# Side-chain substitutions in a minibinder against a bacterial BMC domain-containing protein

Target, a bacterial BMC domain-containing protein: MYQAVGVIELKSIAKGIEATDAALKSAGISLVSAHPACPGKFEMILTGAIADVAAAVEHVKSRFDQKLIDSSVMGRIDEQVVVALFGTNAPKKEGSLGIIETFSAASVIKAADIAVKTAKVSIYELRVSRGMGGKGVVLLTGDVGDVTAAVEAGAQYAKDQGLFGQSAVIPAPHAELWEQI

Starting minibinder, 66 residues: SSEEEEEKLWMKYYKNFGELNFEQAIEFVKLSAKKFGTNLDMFDFSYEEDVKQLAQAYKNIEEKKQ

In silico complex, binder last:
Amino acid sequence: MYQAVGVIELKSIAKGIEATDAALKSAGISLVSAHPACPGKFEMILTGAIADVAAAVEHVKSRFDQKLIDSSVMGRIDEQVVVALFGTNAPKKEGSLGIIETFSAASVIKAADIAVKTAKVSIYELRVSRGMGGKGVVLLTGDVGDVTAAVEAGAQYAKDQGLFGQSAVIPAPHAELWEQI
Amino acid sequence: SSEEEEEKLWMKYYKNFGELNFEQAIEFVKLSAKKFGTNLDMFDFSYEEDVKQLAQAYKNIEEKKQ
């Protein structure tokens, strides 16, 4: 099942909190997250039907324009990505580990979506903007061939957008690494 | 200017919304997003149903501003 995802960034925590409430009241959307991203910035991530997400984003833009840094809408995001955004996935600490790092929440979400649609991988962790200065990272697990293909596809997407940070594939992570990540 | 040409095209599509084909709906959505300042760089325009839903949402948003 696919959902739309909206990402909104504001340059005020107080107005960001107010804007989050306004967005939730404006349309039938769900709140994935709403938190400070870096000093003086606030990021909210919304999900739902395309029309509802678009309406919520435009409502926030119309009321909070002077504090808006960026807003984006993505359609057809894979459910595994949405579950990982909510932090409710239950990953296994096994297999090969793939990592894609990008410079925005929106790009890492899309890179993760492409990765899980390209190969048989699971999202170990999808982290957006929490102490990352606006960067995002997705960790993927699976067989080494699948992880390699998924990382290559997601990283290429980020490169095409000019938002690629780094990537890595670790075929057999050390057991102590699994215990710490 | 190109901004005046884009506004005229957007208004033409807005006024004739029920008659837009898939390619015109994509143009309407992109013009609307530019007008409203929403980033669609990561939106997949390959699915006609998705484009139609977004186009209708933008049409409804403009109607509320009336």
């Amino acid at each position: 099942m696919y959902q739309a995802v909206g990402v909104i960034e504001l340059k005020s925590i107080a107005k960001g909190i107010e804007a989050t409430d306004a967005a939730l009241k404006s349309a039938g959307i769900s709140l994935v997250s709403a938190h400070p991203a870096c000093p003086g910035k606030f990021e909210m991530i919304l999900t739902g039907a395309i029309a509802d997400v678009a309406a919520a984003v435009e409502h926030v833009k119309s009321r909070f324009d002077q504090k808006l840094i960026d807003s984006s809408v993505m359609g057809r995001i894979d459910e595994q990505v949405v579950v990982a955004l909510f932090g409710t996935n239950a990953p296994k600490k096994e297999g090969s580990l793939g990592i894609i790092e990008t410079f925005s929440a929106a790009s890492v979400i899309k890179a993760a979506d492409i990765a899980v649609k390209t190969a048989k991988v699971s999202i170990y962790e999808l982290r957006v903007s929490r102490g990352m200065g606006g960067k995002g990272v997705v960790l993927l697990t699976g067989d080494v061939g699948d992880v390699t293909a998924a990382v290559e596809a997601g990283a290429q997407y980020a490169k095409d957008q000019g938002l690629f940070g780094q990537s890595a594939v670790i075929p057999a992570p050390h057991a102590e690494l699994w215990e710490q990540i | 200017s190109s901004e005046e040409e884009e506004e005229k095209l957007w208004m033409k599509y807005y006024k004739n919304f029920g008659e837009l084909n898939f390619e015109q709906a994509i143009e309407f959505v992109k013009l609307s997003a530019k007008k409203f300042g929403t980033n669609l760089d990561m939106f997949d325009f390959s699915y006609e149903e998705d484009v139609k839903q977004l186009a209708q949402a933008y049409k409804n948003i403009e109607e509320k501003k009336q």

The site combined a target strand spanning D70 to M74, the adjoining loop residues G75 and R76, and a helix running through I50, A51, E58 and K61. Target A106, S107, K110 and Y157 formed a neighboring patch. The binder laid the loop between its second and third helices along the strand and set helix 3 against target I50 and A51.

All structures and binding effects described here came from computation, not measurement. Each variant was built on the incumbent, the best design up to that point, and compared with it.

## Variant 1: Q53→E

Q53→E, in binder helix 3, was computed to be favorable. Glutamine had rested against target I50. Glutamate kept that contact, reached target A51 and hydrogen-bonded to its backbone. A carboxylate suits the exposed amide groups at the start of a helix, which may explain the gain. This variant became the incumbent.

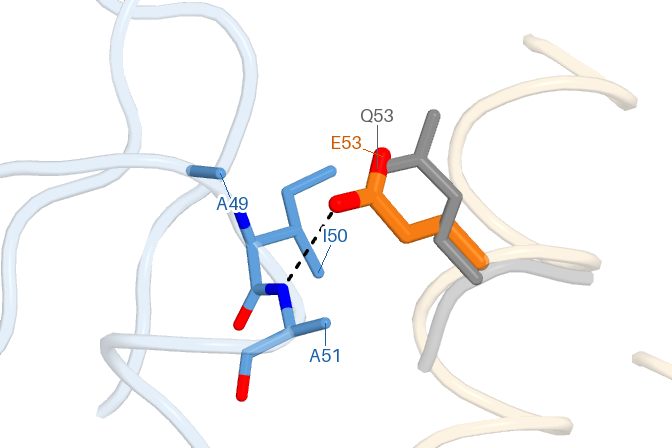
Q53→E beside target A49, I50 and A51, with the old side chain in gray, the new one in orange and target residues in blue. The close-ups each come from a single predicted structure, whose polar contacts are dashed; the discussion ignores those that don't recur across predictions.

## Variant 2: Y47→D

In the binder loop, Y47→D was computed to be strongly unfavorable. Tyrosine had lain against target R76. Although an acid might seem a natural partner for arginine, the variant had no reliable bound arrangement. Aspartate plausibly lacked the reach and broad surface of the ring. Y47 was retained.

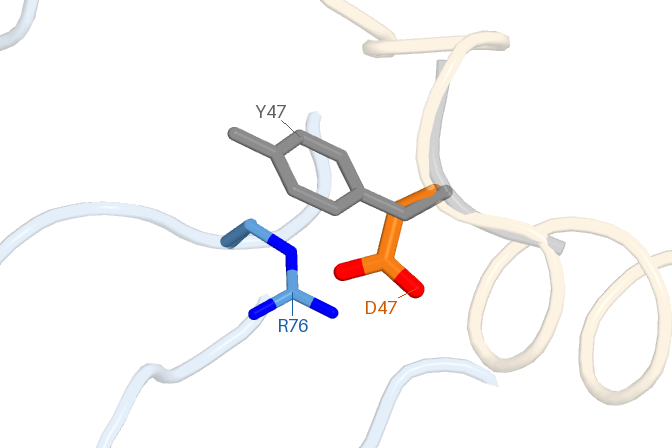
Y47→D near target R76, with the variant overlaid on the earlier design's pose.

## Variant 3: N39→Y and L40→Q

Together, the loop substitutions N39→Y and L40→Q were computed to be highly unfavorable. Binder N39 had paired its backbone with those of target S71 and V73 while touching S72, and binder L40 had contacted target V73. The variant could not be placed with any certainty. Added bulk at 39 or added polarity at 40 could have disturbed the pairing, and neither was kept.

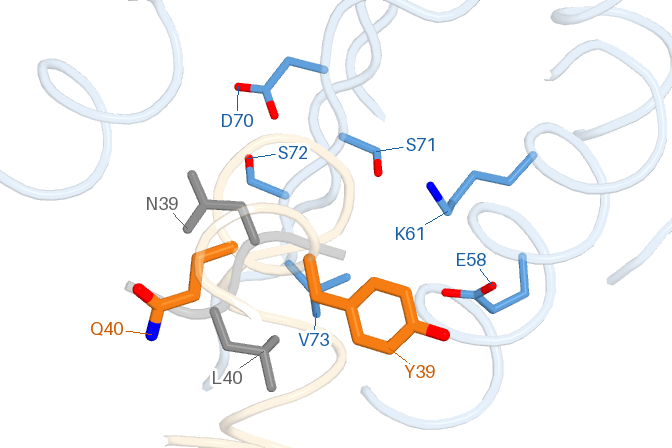
N39→Y and L40→Q superimposed on the earlier design's pose, near target E58, K61 and D70 to V73.

## Variant 4: N39→T and M42→Q

The computed effect of N39→T with M42→Q, both in the loop, was very unfavorable. Binder N39 had lined the target strand, while M42 had nestled among target M74, A106, S107, K110 and Y157. No dependable complex emerged afterward. Threonine branches close to the backbone and glutamine is more polar than methionine, so either might have fitted poorly. The incumbent stood.

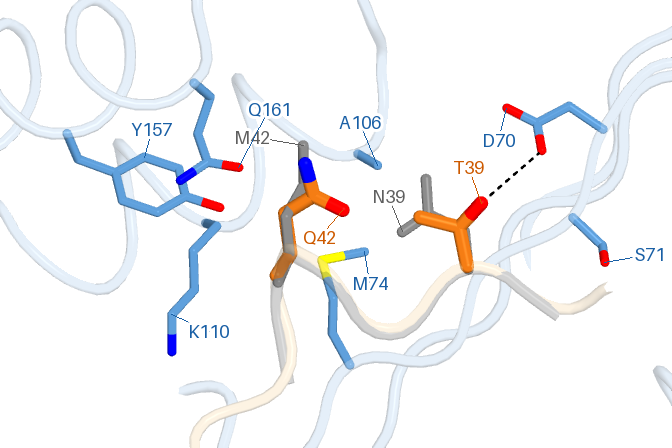
N39→T and M42→Q with target D70, S71, M74, A106, K110, Y157 and Q161.

## Variant 5: L54→W and Y58→R

In helix 3, L54→W with Y58→R was computed to be unfavorable by a wide margin. Binder L54 had made a hydrophobic contact with target I50, whereas Y58 had only grazed target A54 and E58. Tryptophan may have been too large beside I50, but the variant's placement was uncertain and the arginine could also have contributed. Both substitutions were dropped.

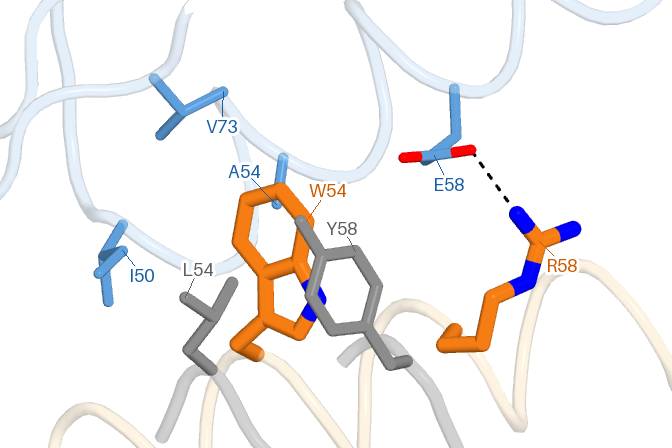
L54→W and Y58→R with target I50, A54, E58 and V73.

## Variant 6: M42→F

The loop substitution M42→F was computed to be strongly favorable. Phenylalanine preserved the methionine's contacts with target M74, A106, S107, K110 and Y157 and extended to Q161 and L163. A ring offers a broad face and has less flexibility to lose on binding than methionine, so it may have occupied this patch at lower cost. F42 joined E53 in the incumbent.

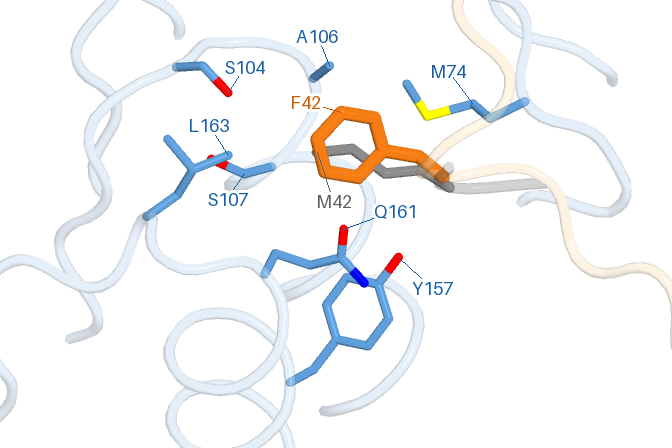
M42→F among target M74, S104, A106, S107, Y157, Q161 and L163.

## Variant 7: F42→G

At the same position, F42→G was computed to be roughly neutral. The ring's contacts vanished, leaving a hydrogen bond from the glycine backbone to target K110. Elsewhere, binder T38 gained a hydrogen bond to target K61 and a contact with S72, and binder D41 met target Q161.

The loop apparently compensated by settling differently, so filling the patch with a ring was not the only workable arrangement. With no gain from glycine, the incumbent kept F42.

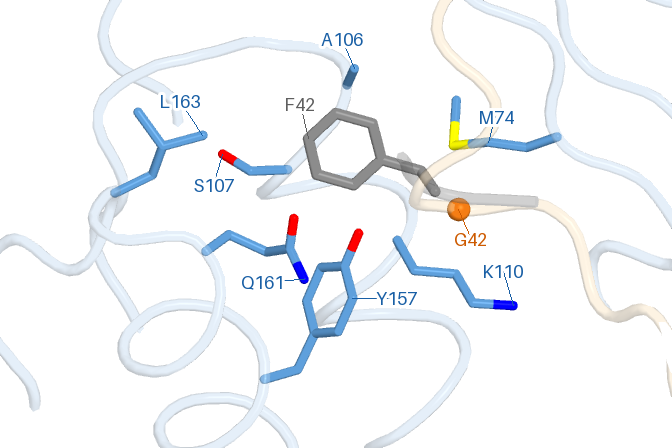
F42→G among target M74, A106, S107, K110, Y157, Q161 and L163.

## Variant 8: Y47→Q

A large unfavorable effect was computed for Y47→Q in the loop. Like tyrosine, glutamine lay against target R76, and it even added a hydrogen bond there. However, binder E53 lost a hydrogen bond that it made to the target I50 backbone in the incumbent. Taken with the aspartate result, this suggested that a smaller polar group could not replace the tyrosine ring. Y47 stayed.

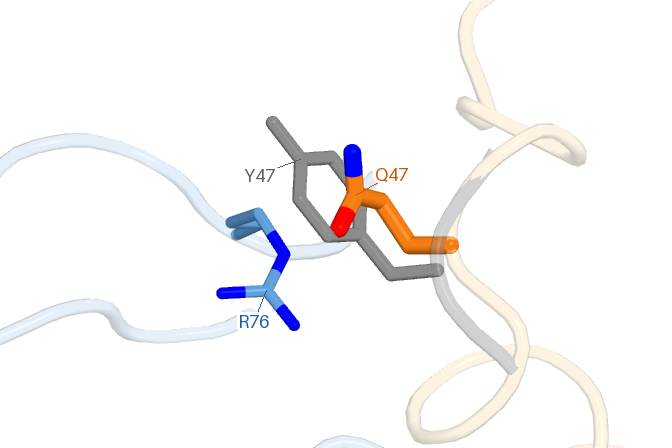
Y47→Q beside target R76.

## Variant 9: Y58→P

Y58→P, in helix 3, was computed to be highly unfavorable. Tyrosine had only brushed target A54 and E58, and proline made no lasting contact. Binder A57 shifted from target A51 to A54, binder F42 left target K110, and the binder F36 backbone lost its hydrogen bond to target K61. Proline lacks the amide hydrogen that a helix uses, so it probably distorted helix 3. It was not carried forward.

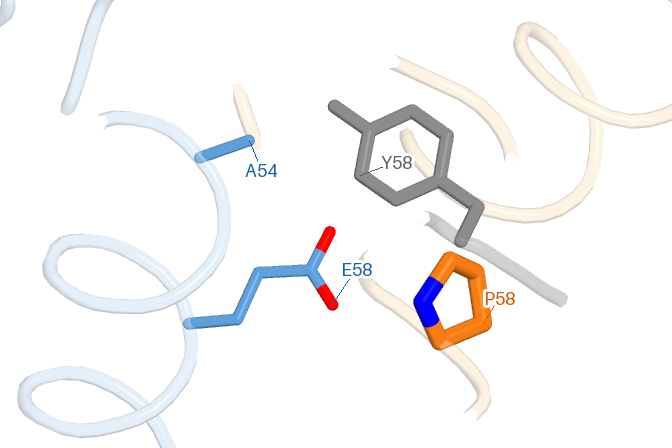
Y58→P near target A54 and E58.

## Variant 10: D44→E

Lengthening a loop acid through D44→E was computed to be strongly unfavorable. Aspartate had scarcely reached target K110, whereas glutamate lay against it and formed a salt bridge. Meanwhile, the hydrogen bond between the binder F36 backbone and target K61 disappeared. These contacts did not readily explain so large a penalty, though exposed salt bridges often contribute little. D44 remained.

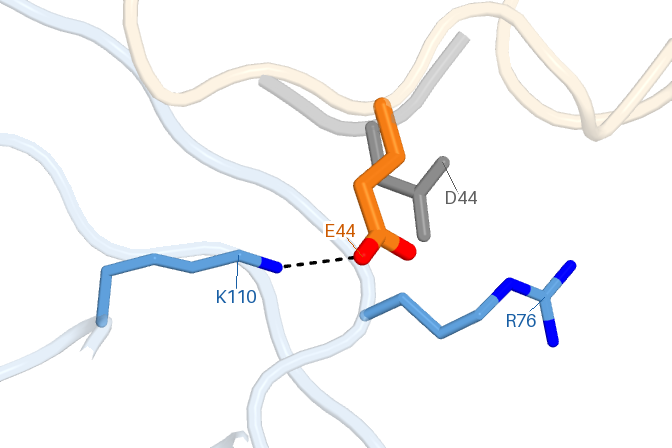
D44→E with target R76 and K110.

## Variant 11: W10→F and A33→G

Combining W10→F in helix 1 with A33→G in helix 2 was computed to be favorable. Neither position held a persistent target contact before or after. Binder T38 gained a contact with target V73, while binder F42 parted from target K110 and the binder F36 backbone lost its hydrogen bond to target K61.

Those two interactions therefore appeared dispensable. Altered packing within the binder may have helped, but the contacts gave no clear reason and neither substitution could be credited alone. Both entered the incumbent.

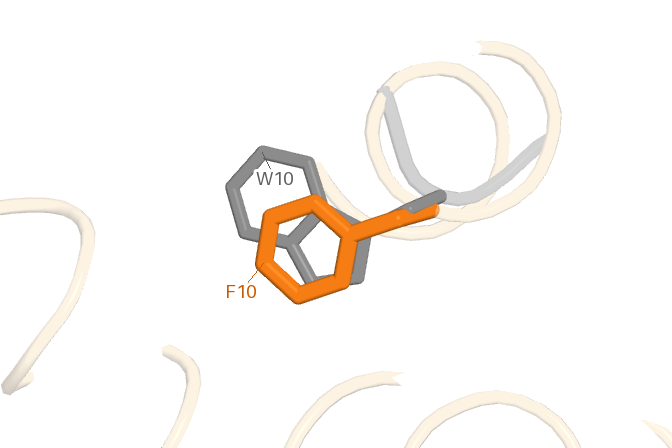
W10→F, with no target residue close enough to be drawn.

## Variant 12: E53→V and A57→R

For E53→V with A57→R, both in helix 3, the computed outcome was very unfavorable. Valine still touched target I50 and A51 but could not make glutamate's hydrogen bonds to their backbones. Arginine traded alanine's contact with target A51 for contacts with A55 and E58, including a salt bridge to the latter. Binder N39 also gained hydrogen bonds to target D70 and S72.

Losing the bonds at the start of the target helix may have outweighed these additions, although arginine's bulk could also have been costly. The incumbent was unchanged.

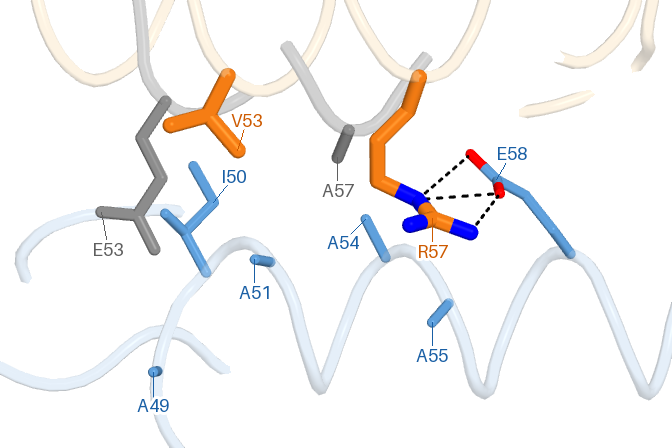
E53→V and A57→R along target A49, I50, A51, A54, A55 and E58.

## Variant 13: F42→W and E53→W

F42→W in the loop and E53→W in helix 3 were jointly computed to be highly unfavorable. Binder F42 had occupied the patch around target M74 and Y157, and E53 had bonded to the backbone of target I50 and A51. No trustworthy binding geometry remained. Crowding at either site or loss of the carboxylate could have been responsible, and the pair was discarded.

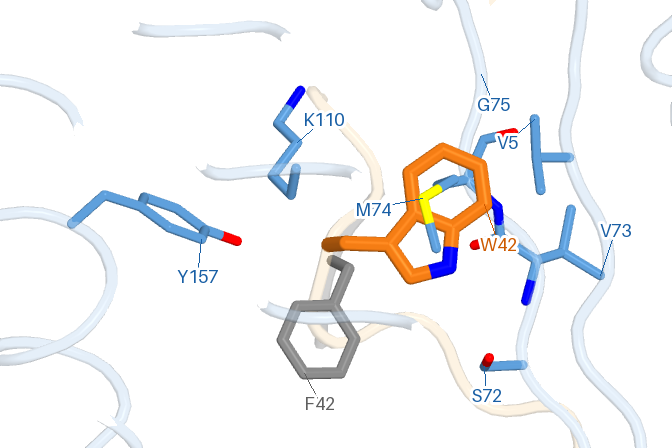
F42→W overlaid on the earlier design's pose, with target V5, S72 to G75, K110 and Y157.

## Variant 14: N39→F and Y47→F

The loop pair N39→F and Y47→F was computed to be far less favorable than the incumbent. One put a ring beside the target strand, and the other removed the hydroxyl from the partner of target R76. The variant's position on the target was unresolved, so the contacts could not separate the two effects. Neither was adopted.

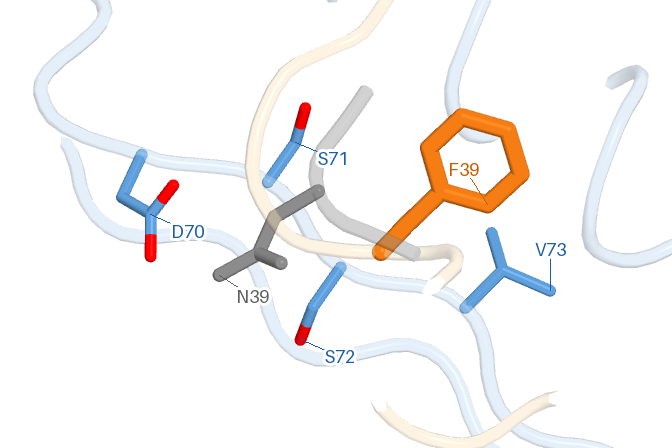
N39→F superimposed on the earlier design's pose, beside target D70, S71, S72 and V73.

## Variant 15: N39→F

On its own, N39→F was computed to be strongly unfavorable. Phenylalanine preserved the backbone pairing with target S71 and V73 and the contact with S72. Binder F42 regained target K110, but binder F43 lost target V73. The ring may have suited this polar stretch poorly and displaced nearby packing. N39 was kept, and because this substitution sufficed for a large penalty, the effect of Y47→F remained unknown.

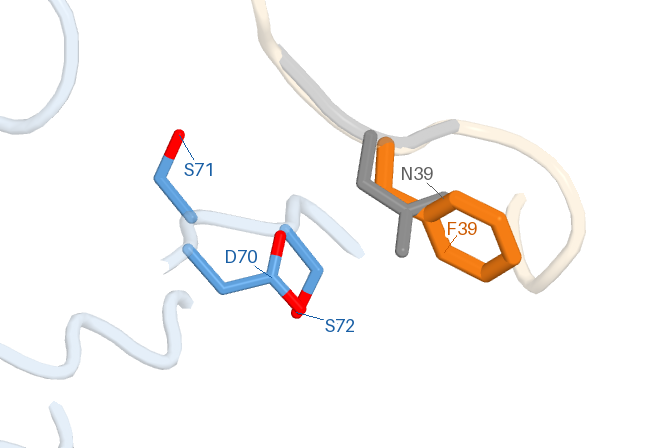
N39→F beside target D70, S71 and S72.

## Variant 16: F36→Y and F43→L

A large unfavorable change was computed for F36→Y in helix 2 with F43→L in the loop. Binder F36 had leaned on target E58, and F43 had spanned target I50, V73, M74 and G75. The variant yielded no well-defined complex. Leucine may have underfilled the space between the target helix and strand, though the new hydroxyl at 36 could not be excluded as a cause. Both phenylalanines stayed.

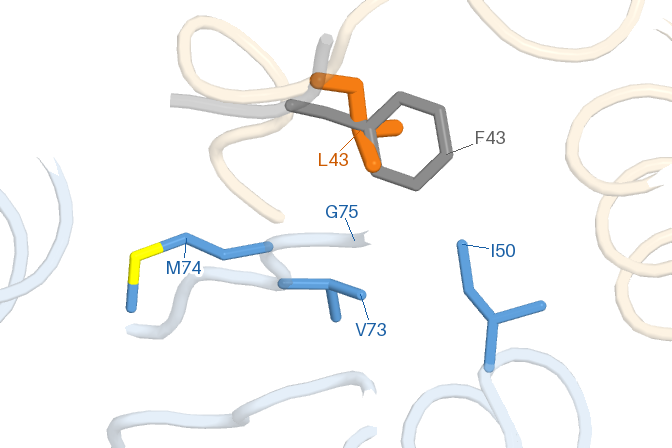
F43→L with target I50, V73, M74 and G75.

## The final design

Variant 11 was the best overall. It carried W10→F, A33→G, M42→F and Q53→E, and its binding was computed to be far more favorable than that of the start, with a well-defined predicted interface.

Final sequence: SSEEEEEKLFMKYYKNFGELNFEQAIEFVKLSGKKFGTNLDFFDFSYEEDVKELAQAYKNIEEKKQ

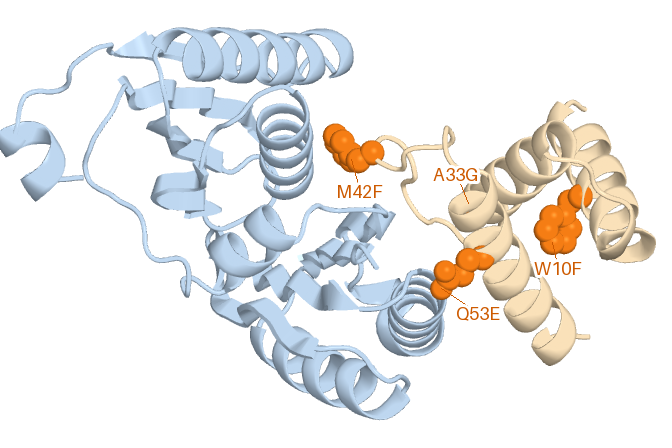
The whole final complex, with the target in pale blue, the binder in pale orange and side chains that differ from the start as orange spheres.

## What this target wanted from a binder

The predictions favored a loop paired backbone to backbone with target S71 and V73, with a compact, polar asparagine at binder position 39. At binder 42, phenylalanine did far better than methionine beside target M74 and Y157, although glycine did about as well through other contacts. At binder 47, tyrosine was preferred to smaller polar residues against target R76.

In helix 3, the predictions favored glutamate at 53, accepting hydrogen bonds from the backbone of target I50 and A51. Binder F43 and L54 supplied hydrophobic contacts around target I50, though neither was varied alone. In the final model, binder E49 and D50 formed salt bridges with target R76, as did binder K65 with target E58.

On the binder, the predictions disfavored phenylalanine at 39, glutamate at 44 and proline at 58, along with paired substitutions that placed tryptophan at 42, 53 or 54. An extra salt bridge or hydrogen bond was by itself a poor guide to predicted binding, so each had to be weighed against changes across the whole interface.